Target: Centromere protein V from Thoracicalcarea.

Target sequence: MRLRIVLRLDAEGKRKHKGGCDCGQVRYEVIAPTQVTAIECSCESCSKRQARYFPVPADQFRLVQGHGHLSTFGAGTARHSFCSTCGVQSFFIPAGGDNDVVGVMPHCLDPGTMKKVKTERRDASKSPPPSRAR

Starting antibody Fv, numbered sequentially along each chain: VH: EVKLHQSGAELVNPGASVKISCKAPGYILPSNNFEWVKQRPGHGLEWIGEIFSKYGKTNYNEKFKDKATFTADTSSNTAYMQLSSLTSDDSAVYYCAKYARGYWGQGTTVTVSS VL: DIELTQSPSSMYASLGERVTITCKASQDINEFLNWFQQKPGKSPKTLIYHADLLDDGVPSRFSGSGSGQDYSLIISSLEFEDMGIYYCLQNYGDPYTFGGGTKLELK

This is the structural model for those sequences.
């Protein structure tokens, strides 16, 4: 292991995670901790997608491949994105974030960088929009 | 330095076909795409297209759609490009890449004899 | 097709000099711009992806910048091993296209 990688993790508590869809057309990178708390909303729409995500600031998320291969739609203030080939939603823009937040699906991350995902179940009638991470 | 292994140089007659292989070593994560790139002497680089091997999805540059055919074998982590109806304009070095992951093949020189 | 215009097409530079190579796209490509280095007789090597992200193992003297249509590759202090040809590539729209290249030679 290179000293740079170890020092970066220790100093920031964050590292680069890579992820995307199932077929490989959609690829992104995200700077996030190695332990995150994912949100699982109980509403009918989220249940149908089996949505479980963690919020990241938009400036710590980069779509690096697949711009032309996303299908998108809006639902309220949320924007959903799916790979047009395999149908996987590997990220989305959650409601109420003013496009400052990206919801990342931890099950779509490449193995090896995320160490722990805790799940916080939310009732859709209670939660405010995800807050910015600093 | 070189992380993808391509098949060796080809000297072929006009009108023939060639099939170039590109193997990723097993320690490279199962990335789903292979890019193919052409370079002629004194010319720049041209993107031929890509294959996403898991579902067999191909995207071809229209310029090469009738020239190149991509296939892949996910079990051996190997991609193939077949070039058909070869002419002197097809004489070039051909690269495979997973360039978004920083992996390039060593190149395969194809020479179409006159 | 999205055209990429690299400038200059060739240049001479001295060791230790700051070098800037530009790539201008014919439309907004939203930072889907990559940089490669190719030395004579060798395959290309990825330097920068998504405008400013440094590929693993690439020296920190390389950096990228830009947005919209205008992108730059910067070598902060030129080293002898940096001689070669530099290409940009856009992966925003089909077909993906390369710039014409910039040949960098020692003065």
């Amino acid at each position: 292991m290179r000293l740079r990688i170890v020092l970066r993790l220790d100093a920031e508590g964050k590292r680069k995670h890579k992820g995307g869809c199932d077929c490989g057309q959609v690829r992104y990178e995200v700077i996030a901790p190695t332990q995150v708390t994912a949100i699982e909303c109980s509403c009918e729409s989220c249940s149908k997608r089996q949505a479980r995500y963690f919020p990241v600031p938009a400036d710590q998320f980069r779509l690096v491949q697949g711009h032309g291969h996303l299908s998108t739609f809006g639902a309220g203030t949320a924007r959903h994105s799916f790979c047009s080939t395999c149908g996987v939603q590997s990220f989305f823009i959650p409601a109420g974030g003013d496009n400052d937040v990206v919801g990342v699906m931890p099950h779509c991350l490449d193995p090896g960088t995320m160490k722990k995902v805790k799940t916080e179940r939310r009732d859709a009638s209670k939660s405010p929009p995800p807050s910015r991470a600093r | 330095e070189v992380k993808l292994h391509q098949s060796g140089a080809e000297l072929v007659n006009p009108g023939a076909s060639v099939k170039i292989s590109c193997k990723a070593p097993g320690y490279i994560l199962p990335s789903n795409n292979f890019e193919w790139v052409k370079q002629r002497p004194g010319h720049g680089l041209e993107w031929i297209g890509e294959i996403f091997s898991k579902y067999g999805k191909t995207n071809y540059n229209e310029k090469f759609k009738d020239k190149a055919t991509f296939t892949a074998d996910t079990s051996s982590n190997t991609a193939y490009m077949q070039l058909s109806s070869l002419t002197s304009d097809d004489s070039a070095v051909y690269y495979c890449a997973k360039y978004a992951r920083g992996y390039w093949g060593q190149g395969t020189t194809v020479t179409v004899s006159s | 097709d999205i055209e990429l215009t690299q400038s200059p097409s060739s240049m001479y530079a001295s060791l230790g000099e700051r070098v800037t190579i530009t790539c201008k796209a014919s439309q907004d490509i939203n930072e889907f711009l990559n940089w490669f280095q190719q030395k004579p007789g060798k395959s290309p090597k990825t330097l920068i992806y998504h405008a400013d992200l440094l590929d693993d193992g690439v020296p920190s003297r390389f950096s990228g910048s830009g947005s919209g249509q205008d992108y730059s590759l910067i070598i902060s202090s030129l080293e002898f091993e940096d001689m070669g040809i530099y290409y940009c590539l856009q992966n925003y729209g089909d077909p993906y296209t390369f710039g014409g290249g910039t040949k960098l030679e020692l003065k």

All structures and binding outcomes here were predicted by computer, and none was measured.

## Mutant 1: heavy F52Y

Compared with the parent sequence, heavy F52Y produced looser predicted binding. This CDR-H2 phenylalanine lay against target G24 and Q25, and tyrosine did the same. The contacts did not explain the loss, though the added hydroxyl may have been a poor fit for a site that suited a nonpolar ring.

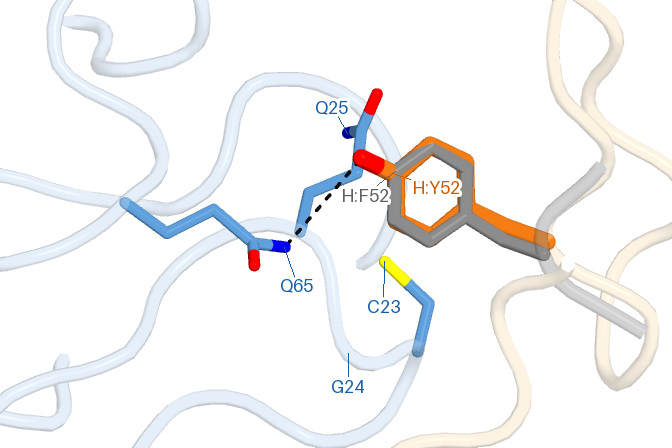
Heavy F52Y, with the old side chain in gray, the new one in orange and target C23, G24, Q25 and Q65 in blue. Only one of the repeated predictions is pictured each time, with dashes for its possible hydrogen bonds; the description keeps to bonds found in a majority of the models.

## Mutant 2: heavy Y55H

Heavy Y55H probably left the binder holding the target less tightly. The tyrosine, in CDR-H2, had hydrogen-bonded to target D22 and rested on D22, C23 and C86. Histidine kept only the C23 contact, presumably because its smaller ring lacked the reach. Light H50 picked up packing against target R62, without making up the difference.

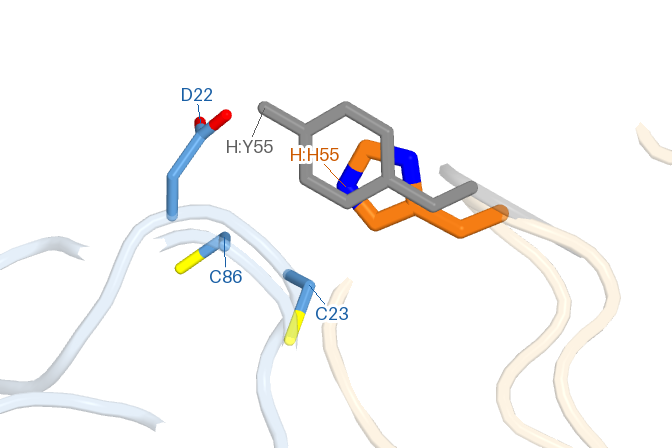
Heavy Y55H near target D22, C23 and C86.

## Mutant 3: light Y49K

For light Y49K, predicted affinity was about level with the parent sequence, which was retained. This framework tyrosine had hydrogen-bonded to target K16 and E29 and packed against E29 and V64. Lysine formed a salt bridge with E29 instead, and the pose shifted.

Light D56 paired with target K16, and heavy A100 settled against target R27 and Q65. Meanwhile, light H50 lost its hydrogen bonds to target R62, and light F32 came away from target V64. The gains and losses appeared to cancel.

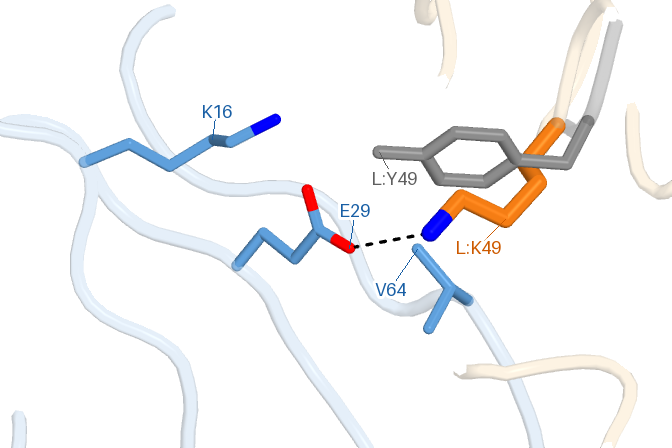
Light Y49K near target K16, E29 and V64.

## Mutant 4: heavy N59P

Heavy N59P produced far looser predicted binding than the parent sequence. The CDR-H2 asparagine had only grazed target Q25 and H69, yet the mutant could not be placed reliably on the target. Proline restricts the backbone and cannot donate a hydrogen bond, so it may have disturbed the local structure or removed a useful polar group.

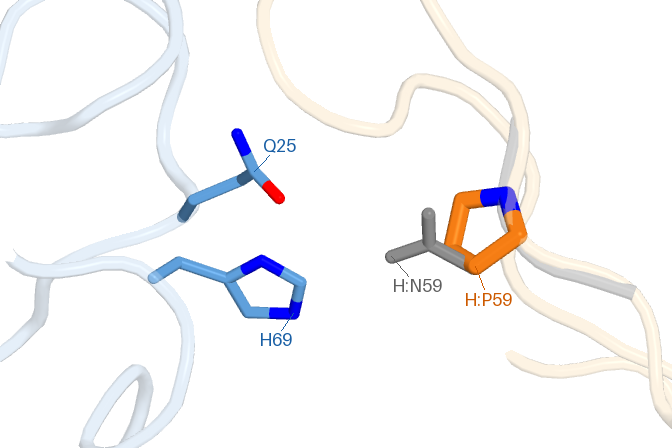
Heavy N59P, laid onto the parent sequence's pose, near target Q25 and H69.

## Mutant 5: heavy F52Q

Heavy F52Q probably left the binder gripping the target much less tightly. No trustworthy pose emerged, so the new contacts were unknown. Glutamine is flexible and polar, and likely could not replace the flat, hydrophobic face that phenylalanine had laid on target G24 and Q25.

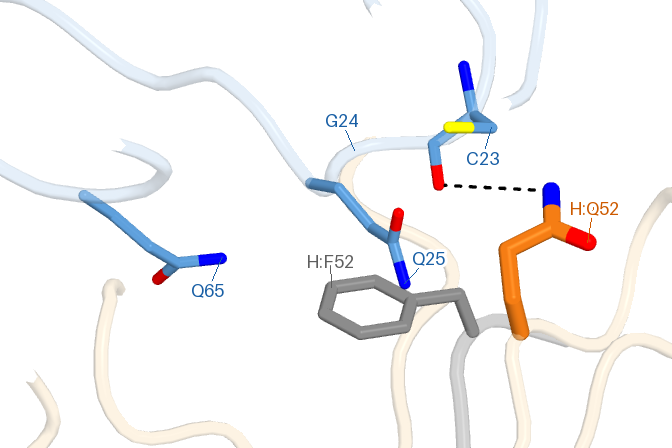
Heavy F52Q near target C23, G24, Q25 and Q65.

## Mutant 6: heavy N59K

Heavy N59K brought a large loss in predicted affinity. As with proline, the position of the binder became uncertain. That two such different replacements both cost so much suggested that the site beside target Q25 and H69 preferred a short, neutral amide, however slight its contacts had looked.

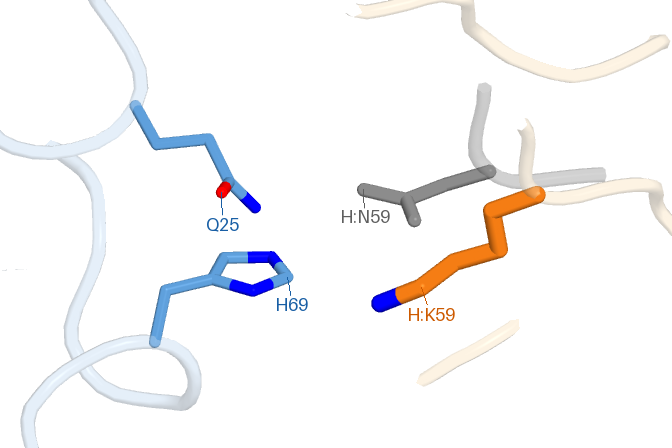
Heavy N59K near target Q25 and H69.

## Mutant 7: light H50L

Set against the parent sequence, light H50L produced much weaker predicted binding. This CDR-L2 histidine had hydrogen-bonded to target R62 and the backbone of L63 while packing against V64. The mutant had no dependable pose. Leucine offers bulk but no side-chain hydrogen bonds, which suggested that this target strand needed a polar partner.

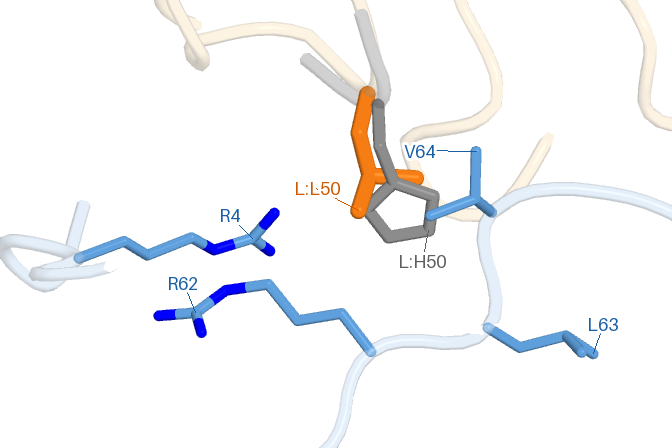
Light H50L near target R4, R62, L63 and V64.

## Mutant 8: light D52Y

Light D52Y was expected to leave the binder attached less tightly. The CDR-L2 aspartate had formed a salt bridge with target R62, whereas tyrosine packed against target R4 and made a backbone hydrogen bond to it. Light H50 also lost its hydrogen bonds to R62. Giving up these links to R62 probably outweighed the new contacts, which included a hydrogen bond from heavy K57 to target T85.

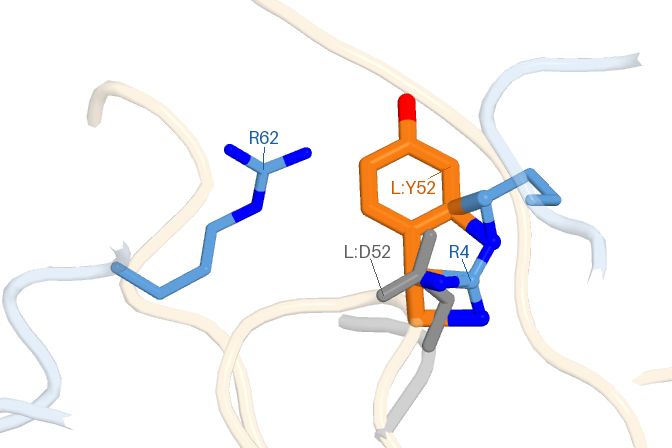
Light D52Y near target R4 and R62.

## Mutant 9: heavy A100L

Heavy A100L gave a gain in predicted affinity and was carried into the parent sequence. The CDR-H3 alanine had just brushed target Q65, and leucine made no consistent target contact. Elsewhere, heavy N59 gained a hydrogen bond to target Q25. The benefit may have been indirect, with the larger side chain steadying the loop, but the contacts did not establish this.

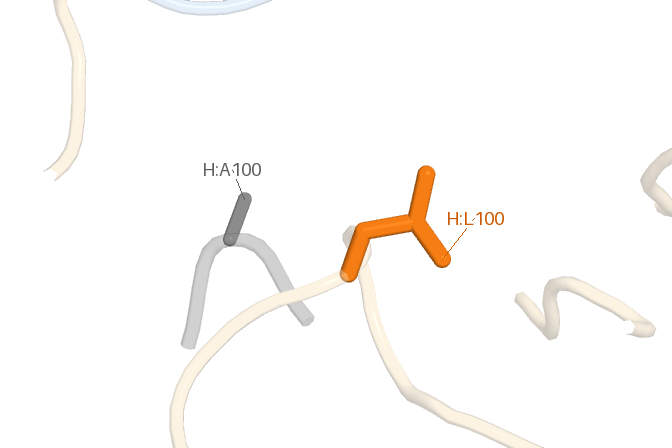
Heavy A100L, with the old binder laid onto the new pose and no target residue close enough to be drawn.

## Mutant 10: heavy Y55Q

Relative to the updated parent sequence, heavy Y55Q produced looser modelled binding. Glutamine touched target C23 and T85 but gave up the hydrogen bond to D22 and the packing on D22 and C86, just as histidine had. Heavy N59 also lost its hydrogen bonds to target Q25 and H69, although heavy K57 gained one to target T85. Tyrosine's broad ring and distal hydroxyl seemed hard to replace here.

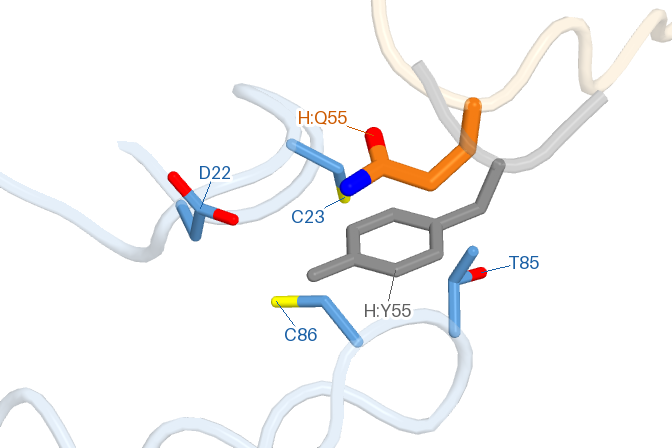
Heavy Y55Q near target D22, C23, T85 and C86.

## Mutant 11: light Y96L

Light Y96L probably left the binder holding the target about as tightly as before, and it was not adopted. The CDR-L3 tyrosine had been in marginal contact with target H69, and leucine had no lasting contact at all. Light Y92 lost a hydrogen bond to target H67 at no clear cost. The ring at light position 96 apparently contributed little in this background.

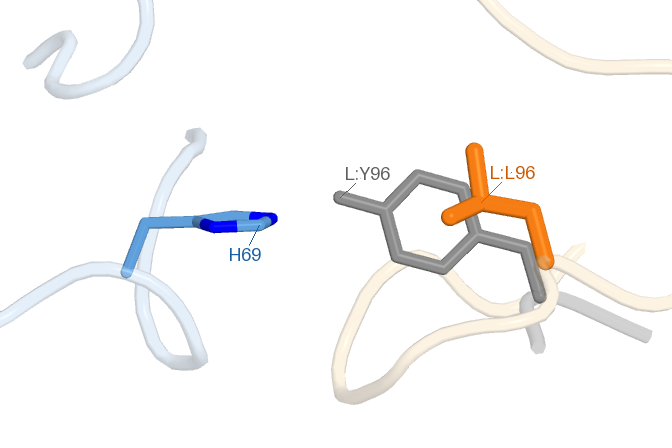
Light Y96L near target H69.

## Mutant 12: light G93N

Light G93N raised predicted affinity and joined heavy A100L in the parent sequence. The CDR-L3 glycine had made no regular target contact, while asparagine just reached target H67 and G68. Light Y92 lost a hydrogen bond to H67, so the contacts offered little explanation. Replacing a flexible glycine may have helped hold the loop in a suitable shape.

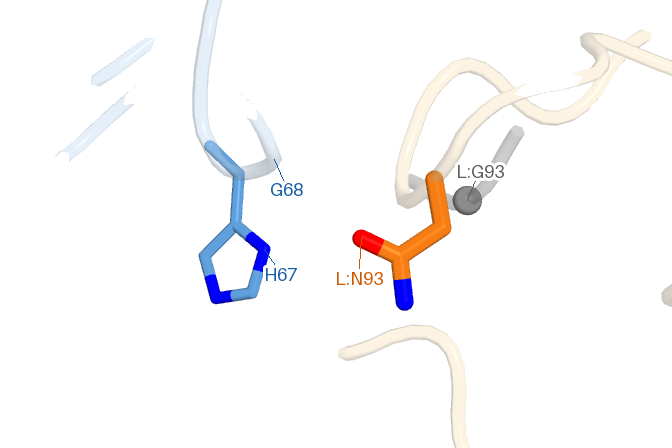
Light G93N near target H67 and G68.

## Mutant 13: heavy F52V

Compared with the new parent sequence, heavy F52V produced weaker predicted binding. Valine packed against target C23 and Q25 but no longer covered G24. Heavy E50 gained a hydrogen bond to target Q25, while heavy N59 lost one to target H69. Hydrophobicity alone seemed insufficient without the size and flatness of the ring.

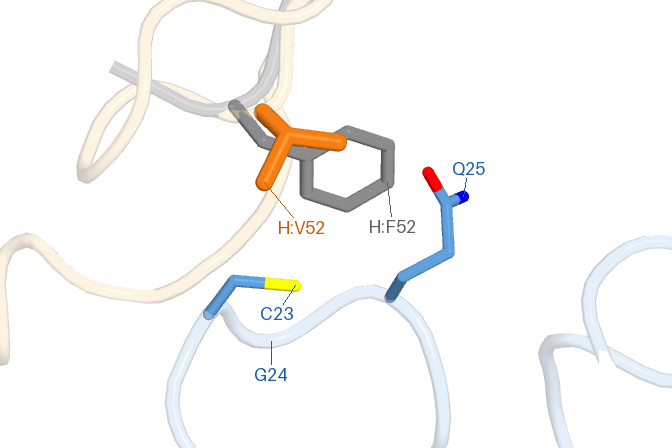
Heavy F52V near target C23, G24 and Q25.

## Mutant 14: light Y49K

Light Y49K, now in the background of heavy A100L and light G93N, probably left the binder holding the target far less tightly. Lysine again traded tyrosine's hydrogen bond and packing for a salt bridge with target E29, but this time it sat close to the positive charges of target K16 and K18.

Light D56 formed salt bridges with both of those lysines, and heavy L100 reached target V64. However, heavy N59 lost its hydrogen bonds to target Q25 and H69, and light H50 lost its bond to target R62. Charge repulsion and these losses may explain why a previously neutral mutation had become so costly.

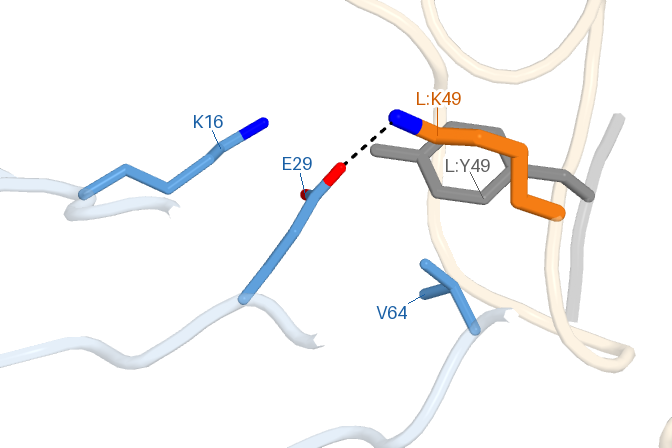
Light Y49K in the later background, near target K16, E29 and V64.

## Mutant 15: heavy F52H

With heavy F52H, predicted affinity fell. Histidine stayed against target Q25 but lost G24, and heavy N59 lost its hydrogen bond to target H69. A smaller, more polar ring appeared to cover this patch less well than phenylalanine did.

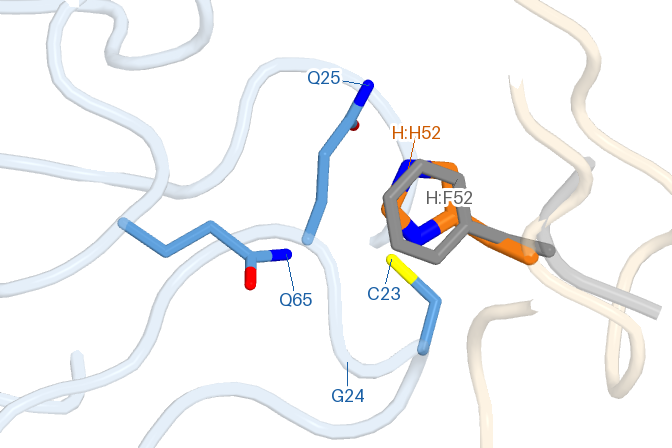
Heavy F52H near target C23, G24, Q25 and Q65.

## Mutant 16: light Y92N

Light Y92N produced predicted binding roughly equivalent to the parent sequence and was not kept. The CDR-L3 tyrosine had packed against target H67 and made a backbone hydrogen bond to it. Asparagine hydrogen-bonded to H67 and added a backbone-to-backbone bond with target G68, while heavy N59 lost its bond to target H69. The new polar contacts seemed to offset what was lost.

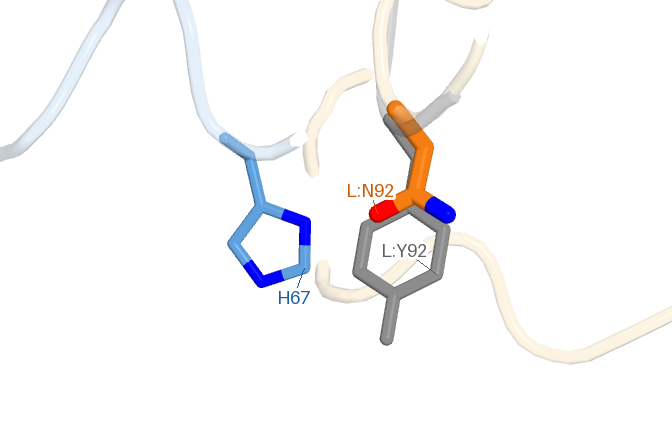
Light Y92N near target H67.

## Final design and target preferences

The best design carried heavy A100L and light G93N. It had a confidently modelled interface and was predicted to bind far better than the starting antibody.

Final sequence: VH: EVKLHQSGAELVNPGASVKISCKAPGYILPSNNFEWVKQRPGHGLEWIGEIFSKYGKTNYNEKFKDKATFTADTSSNTAYMQLSSLTSDDSAVYYCAKYLRGYWGQGTTVTVSS VL: DIELTQSPSSMYASLGERVTITCKASQDINEFLNWFQQKPGKSPKTLIYHADLLDDGVPSRFSGSGSGQDYSLIISSLEFEDMGIYYCLQNYNDPYTFGGGTKLELK

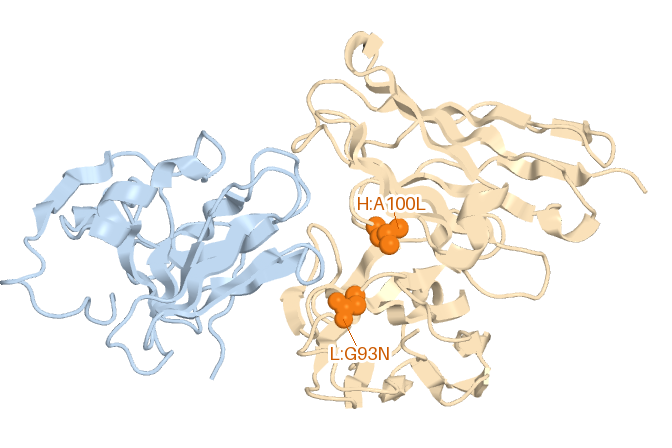
The final complex, with the target in pale blue, the binder in pale orange and side chains that differ from the start as orange spheres.

Along the target's D22–Q25 loop, the predictions favored a large, nonpolar ring at heavy F52 over G24 and Q25, and tyrosine at heavy Y55 to cover C23 and hydrogen-bond to D22. They also favored a short amide at heavy N59, which bonded to target Q25 and H69 in the final complex.

Along the target's R62–V64 strand, they favored a hydrogen-bonding ring at light H50 and an acidic side chain at light D52 to pair with R62. Tyrosine at light Y49, against target E29 and V64, was the safer choice than lysine. Light Y92 and Y96 were more tolerant, accepting asparagine and leucine respectively.

Both predicted gains came from enlarging small loop residues that had little or no target contact, giving leucine at heavy 100 and asparagine at light 93. The predictions argued against smaller or more polar side chains at heavy 52, shorter ones at heavy 55, proline or lysine at heavy 59, removing polar partners of target R62, and bringing positive charge near target K16 and K18.